# Shaping a minibinder against an Actinomyces DUF6318 protein

The starting design is a 69-residue minibinder that rests two helices and their connecting loop against a DUF6318 domain-containing protein from Actinomyces.

Target sequence, possibly one domain of the protein: MDEQTPEGAIATAEYLLSLIPYISATGDLSLWQEHTEDSGCVFCQSVTDNTNSLHAQGGWEEIWNTNVTQSGYADPEQGYHYSRVDLVFDHDAVYRYDGSGSDPQVYEAQTQKMMTFALIYRDGQWLLGEAEVYEEDQ

Starting binder: NKYVRRIRAYLRFLSATYLEDKTRKWLLKEGEEYLKKLEKFVEETGDEEAKKELEENRKIYEEFKRASQ

Computed backbone of the complex, before any changes:
Amino acid sequence: MDEQTPEGAIATAEYLLSLIPYISATGDLSLWQEHTEDSGCVFCQSVTDNTNSLHAQGGWEEIWNTNVTQSGYADPEQGYHYSRVDLVFDHDAVYRYDGSGSDPQVYEAQTQKMMTFALIYRDGQWLLGEAEVYEEDQ
Amino acid sequence: NKYVRRIRAYLRFLSATYLEDKTRKWLLKEGEEYLKKLEKFVEETGDEEAKKELEENRKIYEEFKRASQ
Repeated sequence: MDEQTPEGAIATAEYLLSLIPYISATGDLSLWQEHTEDSGCVFCQSVTDNTNSLHAQGGWEEIWNTNVTQSGYADPEQGYHYSRVDLVFDHDAVYRYDGSGSDPQVYEAQTQKMMTFALIYRDGQWLLGEAEVYEEDQ
Repeated sequence: NKYVRRIRAYLRFLSATYLEDKTRKWLLKEGEEYLKKLEKFVEETGDEEAKKELEENRKIYEEFKRASQ
């Protein structure tokens, strides 16, 4: 994933996707932040805020798994500096505990969920500059 | 409108510069299906934004299909 190639960018996006369950389960943002830009990423800020808020109230998620089924890489569009990686993936059910002692909120397993990653190669690694999540409708 | 958002995301995927064969085949199949769904949505609603998306995205899909020959 440290190579400046389409394959390296795809591997980075897959790694970042795999970190999301870990972050939510543990509250540990350190690995995530090693691969994200410090500012300008709305998705990254949302991940940080949601993680810190959940864990500050004593909440967490049980670890959940993703399975990437399709991937693609695009070079930066004219006038834009980020490459794009698109992933299509499935994930299992998410059990979220809010820290109150109540039963978990259950988010059903999903198939063919899509996520896009804006990545820039800097100092020997790919860094996330933005991301967006899309769900299969119906 | 989640339906339109997902179709837009899919159709941006068509601009990929590097794809595995299995993903290319998947995109060709899903593209036909999503365009038909978008056509039906536009016909039923008259949504102007969706109509613009349909016109733009049909061109992109046809170019992708041609380049995938």

All structures here are computed, and every verdict on binding is a prediction from those models, not a measurement.

The binder's first helix sets Phe13 against the target's strands, and its second puts Trp26 on target Gln70 and Val88. In the loop, binder Thr17 and Tyr18 form backbone hydrogen bonds with target Tyr73.

## 1. Y3E

Does Y3E weaken binding? Yes, severely by prediction: the mutant cannot be placed reliably on the target. Tyr3, in the binder's first helix, leans on target Asp137. Glutamate removes the ring and brings negative charge to an acidic stretch, so repulsion is a plausible cause.

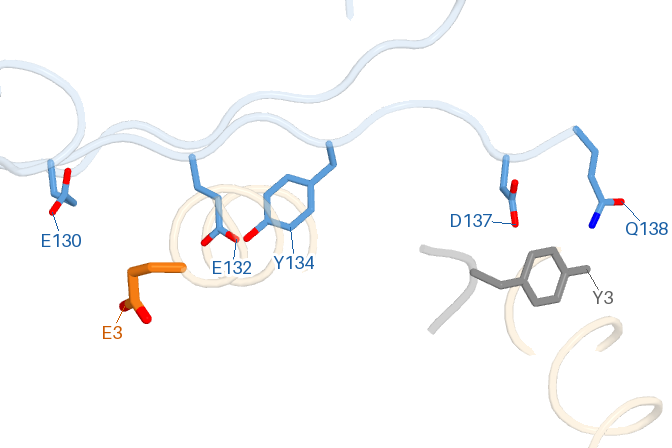
Y3E laid onto the earlier pose near target Tyr134 and Asp137, with the old side chain gray, the new one orange and target residues blue. Throughout, dashed lines are the polar contacts of just the one model drawn; some don't hold up in repeat predictions, and the text doesn't count them.

## 2. W26S

Would you keep the W26S mutant or drop it? Drop it; predicted binding suffers greatly, and no convincing pose emerges. Binder Trp26 covers target Gln70 and Val88 with a broad ring system that little serine probably cannot replace.

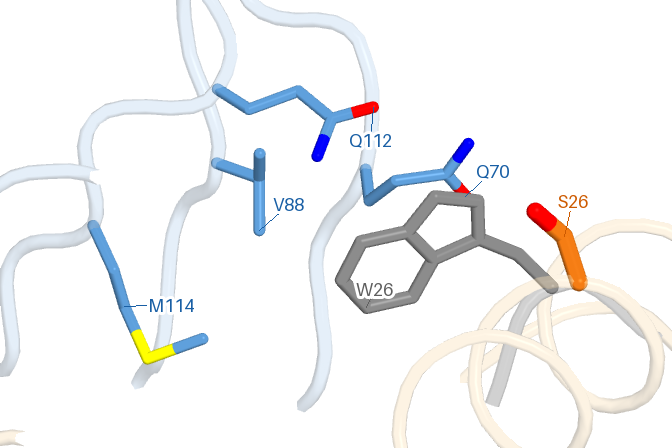
W26S laid onto the earlier pose, by target Gln70 and Val88.

## 3. T17D

Does T17D improve binding? Yes, the predicted gain is large, and the substitution is carried forward. Like threonine, binder Asp17 pairs backbones with target Tyr73, touches Ala74 and hydrogen-bonds to the Asp75 backbone. However, it gives up a second bond to Tyr73 and sits near Asp75's like charge.

These local contacts do not explain the gain. A small resettling may contribute: binder Phe13 now reaches target Gln70 and binder Trp26 reaches target Gln112, although binder Arg6 stops leaning on target Glu136.

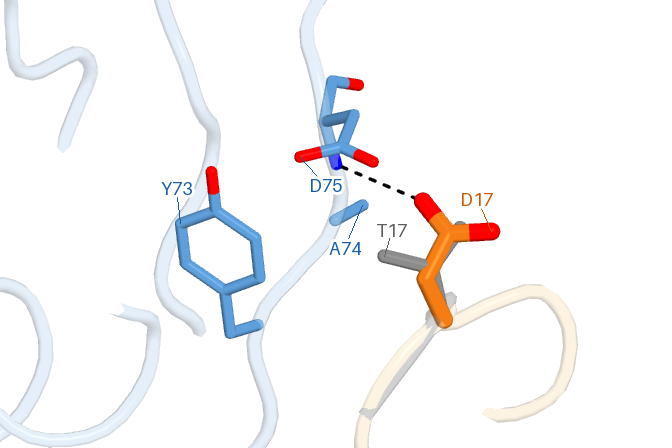
T17D beside target Tyr73, Ala74 and Asp75.

## 4. R12S

How does R12S compare with the best design so far? Its predicted affinity falls short. Arg12, in the binder's first helix, forms a salt bridge with target Glu77 and lies against Arg84. Serine keeps only the backbone hydrogen bond to Arg84. The long side chain's contacts apparently outweigh the cost of two neighboring positive charges.

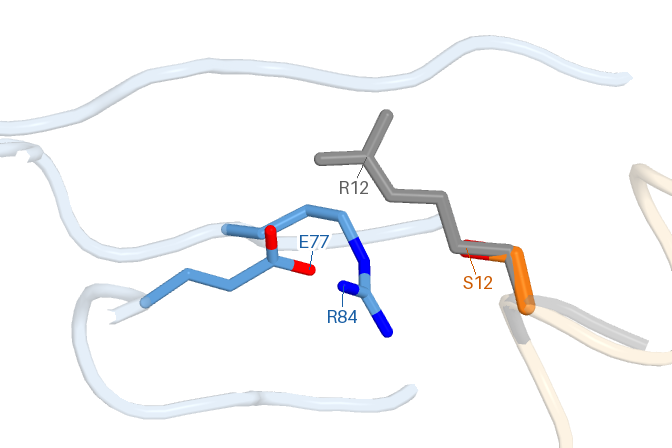
R12S with target Glu77 and Arg84.

## 5. F13M

In which direction does F13M push binding? Upward, in the model, so Met13 joins Asp17. Methionine retains the ring's contacts with target Gln70, Ser71, Asp86 and Val88 but leaves Gly72 and Met114. Meanwhile binder Arg6 and Ala9 meet target Met114, and binder Arg5 hydrogen-bonds to the backbone of target Glu135. A flexible hydrophobic side chain may let the helix seat better.

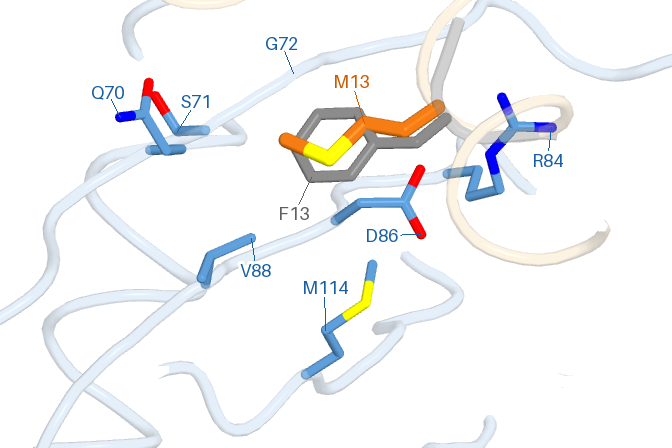
F13M among target Gln70, Ser71, Asp86, Val88 and Met114.

## 6. E30Q

Does E30Q weaken binding? No, predicted binding looks unaffected, and Glu30 stays. Either residue, on the binder's second helix, only grazes target Gln112, so the charge seems to matter little.

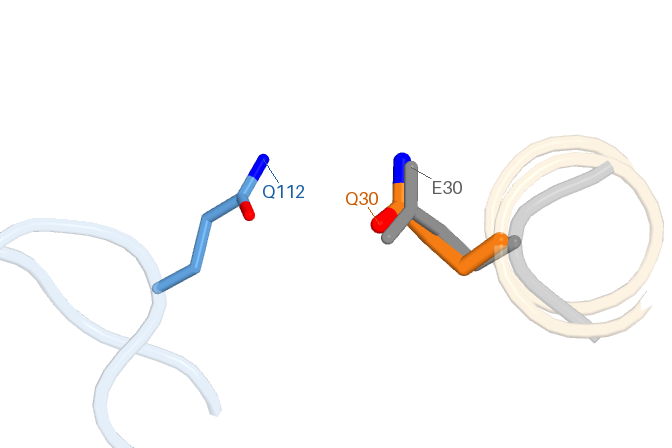
E30Q next to target Gln112.

## 7. Y34R

Would you keep Y34R or drop it? Drop it; binding is expected to suffer badly. On the binder's second helix, Tyr34's hydrogen bond to target Glu136 becomes a salt bridge. That looks attractive, but binder Tyr10 loses target Met114, and binder Arg5 loses its bond to target Glu135. The aromatic ring may help hold the first helix in position.

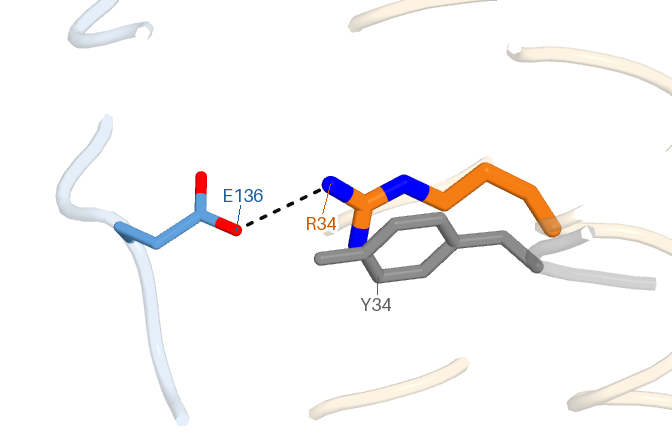
Y34R facing target Glu136.

## 8. Y18E

Does Y18E improve binding? No, predicted binding becomes much worse. In the binder's loop, Tyr18 rests against target Pro6, Glu7, Ile10 and Tyr73 and hydrogen-bonds to Glu7. Glutamate keeps Pro6 and Tyr73, including the backbone pairing, but loses Glu7 and Ile10. Binder Arg5 also releases target Glu135. Placing an acid beside target Glu7 is the likely problem.

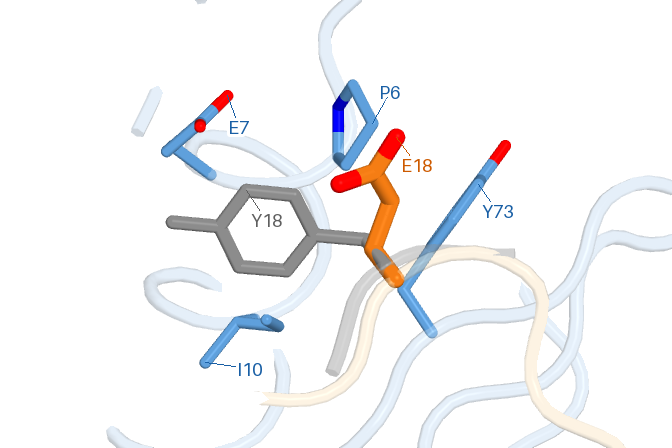
Y18E with target Pro6, Glu7, Ile10 and Tyr73.

## 9. Y18K

How does Y18K compare with the best design so far? It is a close match in predicted affinity, and Tyr18 remains. Like glutamate, lysine keeps target Pro6 and Tyr73 and misses Ile10, but it forms a salt bridge with Glu7. The contrast suggests that a favorable charge can make up for the missing ring.

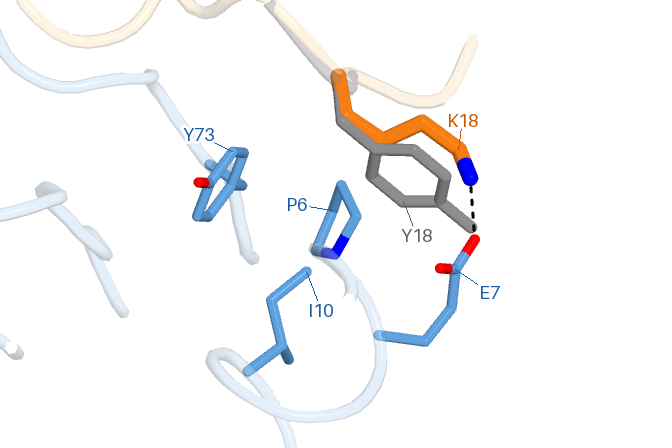
Y18K with target Pro6, Glu7, Ile10 and Tyr73.

## 10. Y18F

Which way does Y18F push binding? Nowhere much; the prediction stays put, and tyrosine is retained. Phenylalanine preserves the ring contacts and backbone pairing, losing only the hydrogen bond to target Glu7. The hydroxyl therefore appears dispensable.

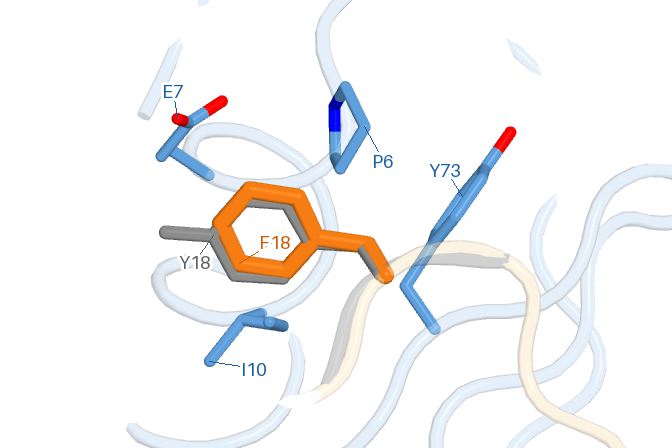
Y18F with target Pro6, Glu7, Ile10 and Tyr73.

## 11. A16H

Does A16H weaken binding? Yes, sharply, according to the model. Ala16, in the binder's loop, sits against target Gly72. Histidine also reaches target Tyr73, Ala74 and Arg84 and hydrogen-bonds to Asp86. Yet binder Arg12 and Ser15 both lose their hydrogen bonds to target Arg84, suggesting that the ring crowds a snug site.

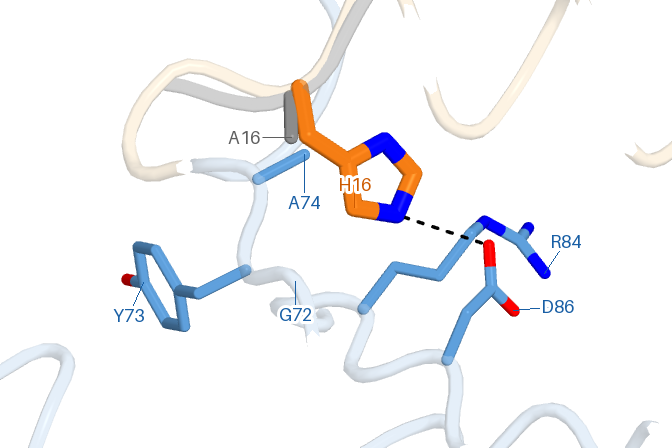
A16H among target Gly72, Tyr73, Ala74, Arg84 and Asp86.

## 12. Y10L

Would you keep Y10L or drop it? Keep it; predicted binding improves, and Leu10 joins Met13 and Asp17. Both tyrosine and leucine touch target Met114 from the binder's first helix, and now binder Met13 reaches it too. Closer hydrophobic packing may be the reason. The gain comes despite lost hydrogen bonds from binder Arg5 and Tyr34 to target Glu135 and Glu136, so neither bond seems essential.

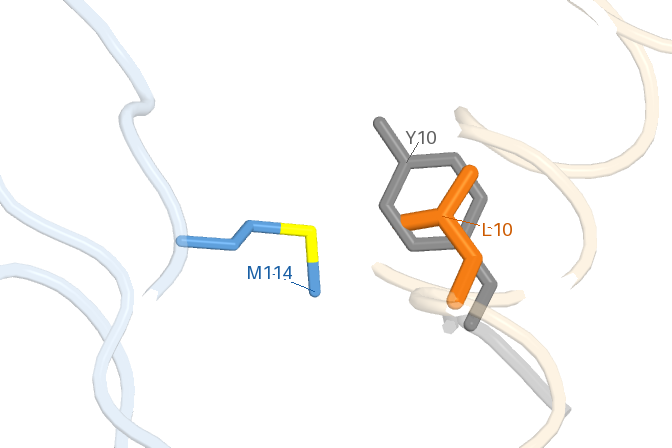
Y10L against target Met114.

## 13. D17Y

Does D17Y improve binding? No, it brings a steep predicted decline. Binder Asp17 hydrogen-bonds to the backbones of target Tyr73 and Asp75, whereas tyrosine loses both bonds and merely brushes that segment. Threonine also made these bonds, so the loop probably needs a compact residue here.

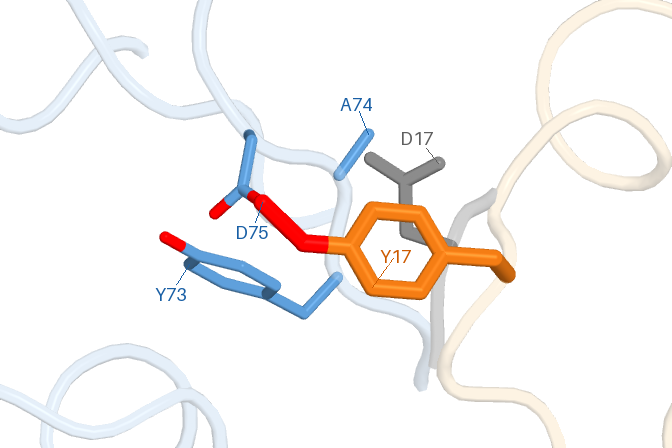
D17Y beside target Tyr73, Ala74 and Asp75.

## 14. W26Q

How does W26Q compare with the best design so far? Its predicted affinity falls far short, with no trustworthy bound arrangement. Binder Trp26 spans target Gln70, Val88 and Gln112. Glutamine is longer than serine but fares similarly, pointing to a need for broad nonpolar surface.

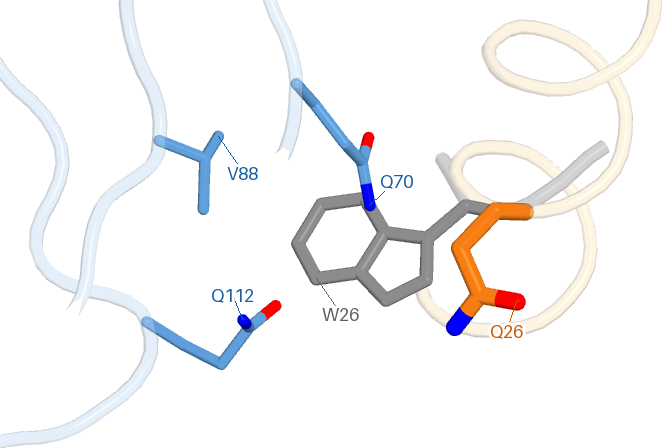
W26Q laid onto the earlier pose, by target Gln70, Val88 and Gln112.

## 15. M13F

In which direction does M13F push binding? Downward, the model predicts. Phenylalanine keeps all of methionine's partners and adds target Gly72, while binder Arg6 gains a salt bridge with target Glu136. These contacts do not explain the loss. Still, methionine is preferred with either tyrosine or leucine at binder position 10, perhaps for its flexibility.

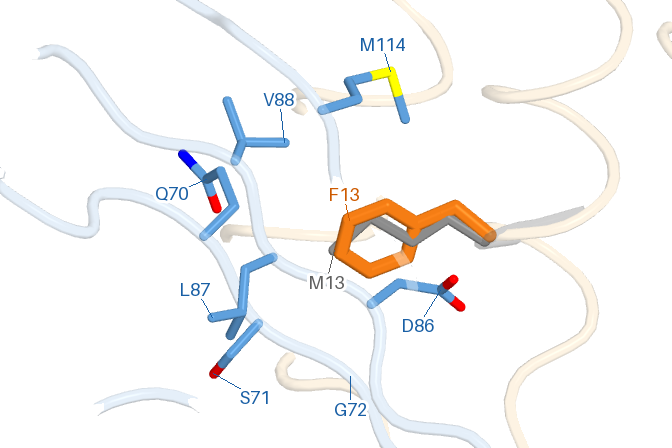
M13F among target Gln70, Gly72, Asp86, Val88 and Met114.

## 16. E30D

Does E30D weaken binding? Yes, predicted binding drops. Both acids only skim target Gln112, so the contacts offer no explanation. Aspartate suits helices less well than glutamate or glutamine and may unsettle the binder's second helix.

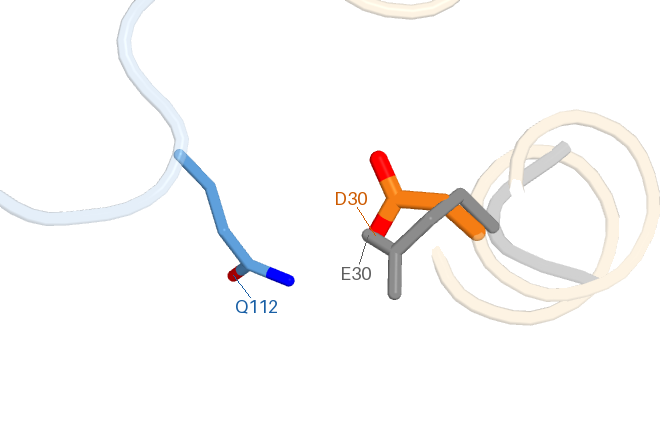
E30D next to target Gln112.

## 17. A16F

Would you keep A16F or drop it? Drop it; expected binding suffers. Phenylalanine extends beyond target Gly72 to Tyr73, Ala74, Arg84, Val85 and Asp86. As with histidine, binder Arg12 and Ser15 lose their hydrogen bonds to target Arg84, and Arg12 no longer lies against it. Bulk again seems to displace useful contacts.

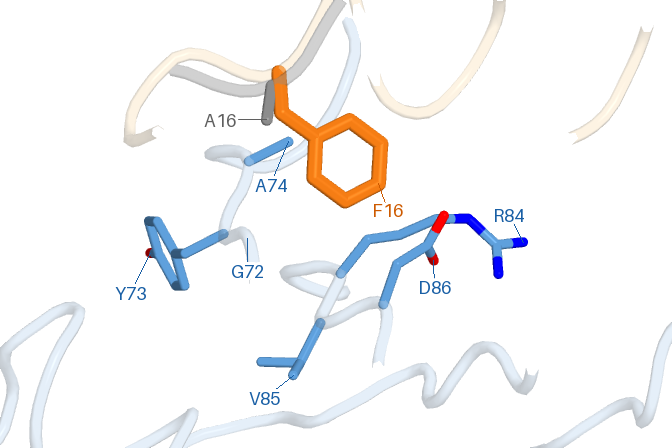
A16F among target Gly72, Tyr73, Ala74, Arg84, Val85 and Asp86.

## What this target wants

The best design overall carries Y10L, F13M and T17D. It has a confidently modeled interface and is predicted to bind far better than the start.

Final binder: NKYVRRIRALLRMLSADYLEDKTRKWLLKEGEEYLKKLEKFVEETGDEEAKKELEENRKIYEEFKRASQ

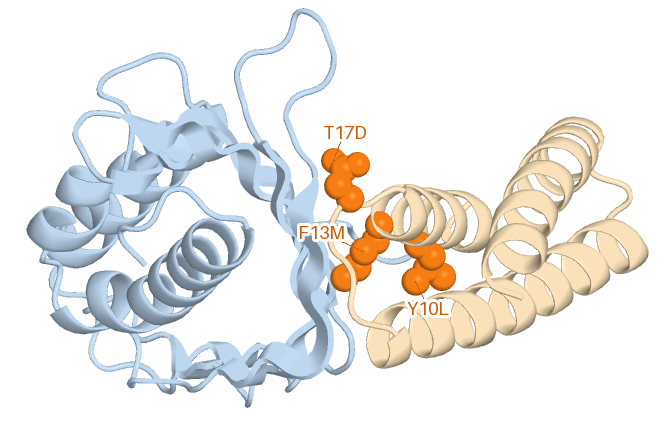
The final complex, with the target pale blue, the binder pale orange and the side chains changed from the start as orange spheres.

The predictions favor a hydrophobic center: binder Leu10 and flexible Met13 against target Met114, with Met13 and broad Trp26 covering target Gln70 and Val88. At binder position 12, they prefer arginine to serine beside target Arg84.

In the binder's loop, they favor small alanine at 16 and compact aspartate at 17, preserving the hydrogen bonds to target Arg84 and the backbone pairing with target Tyr73. Position 18 accepts an aromatic ring or a lysine that pairs with target Glu7.

On the binder, the models argue against glutamate at 3 or 18, rings at 16 or 17, serine or glutamine at 26, aspartate at 30 and arginine at 34. Extra contacts, even salt bridges, do not reliably raise predicted affinity, especially when they cost neighboring residues their own.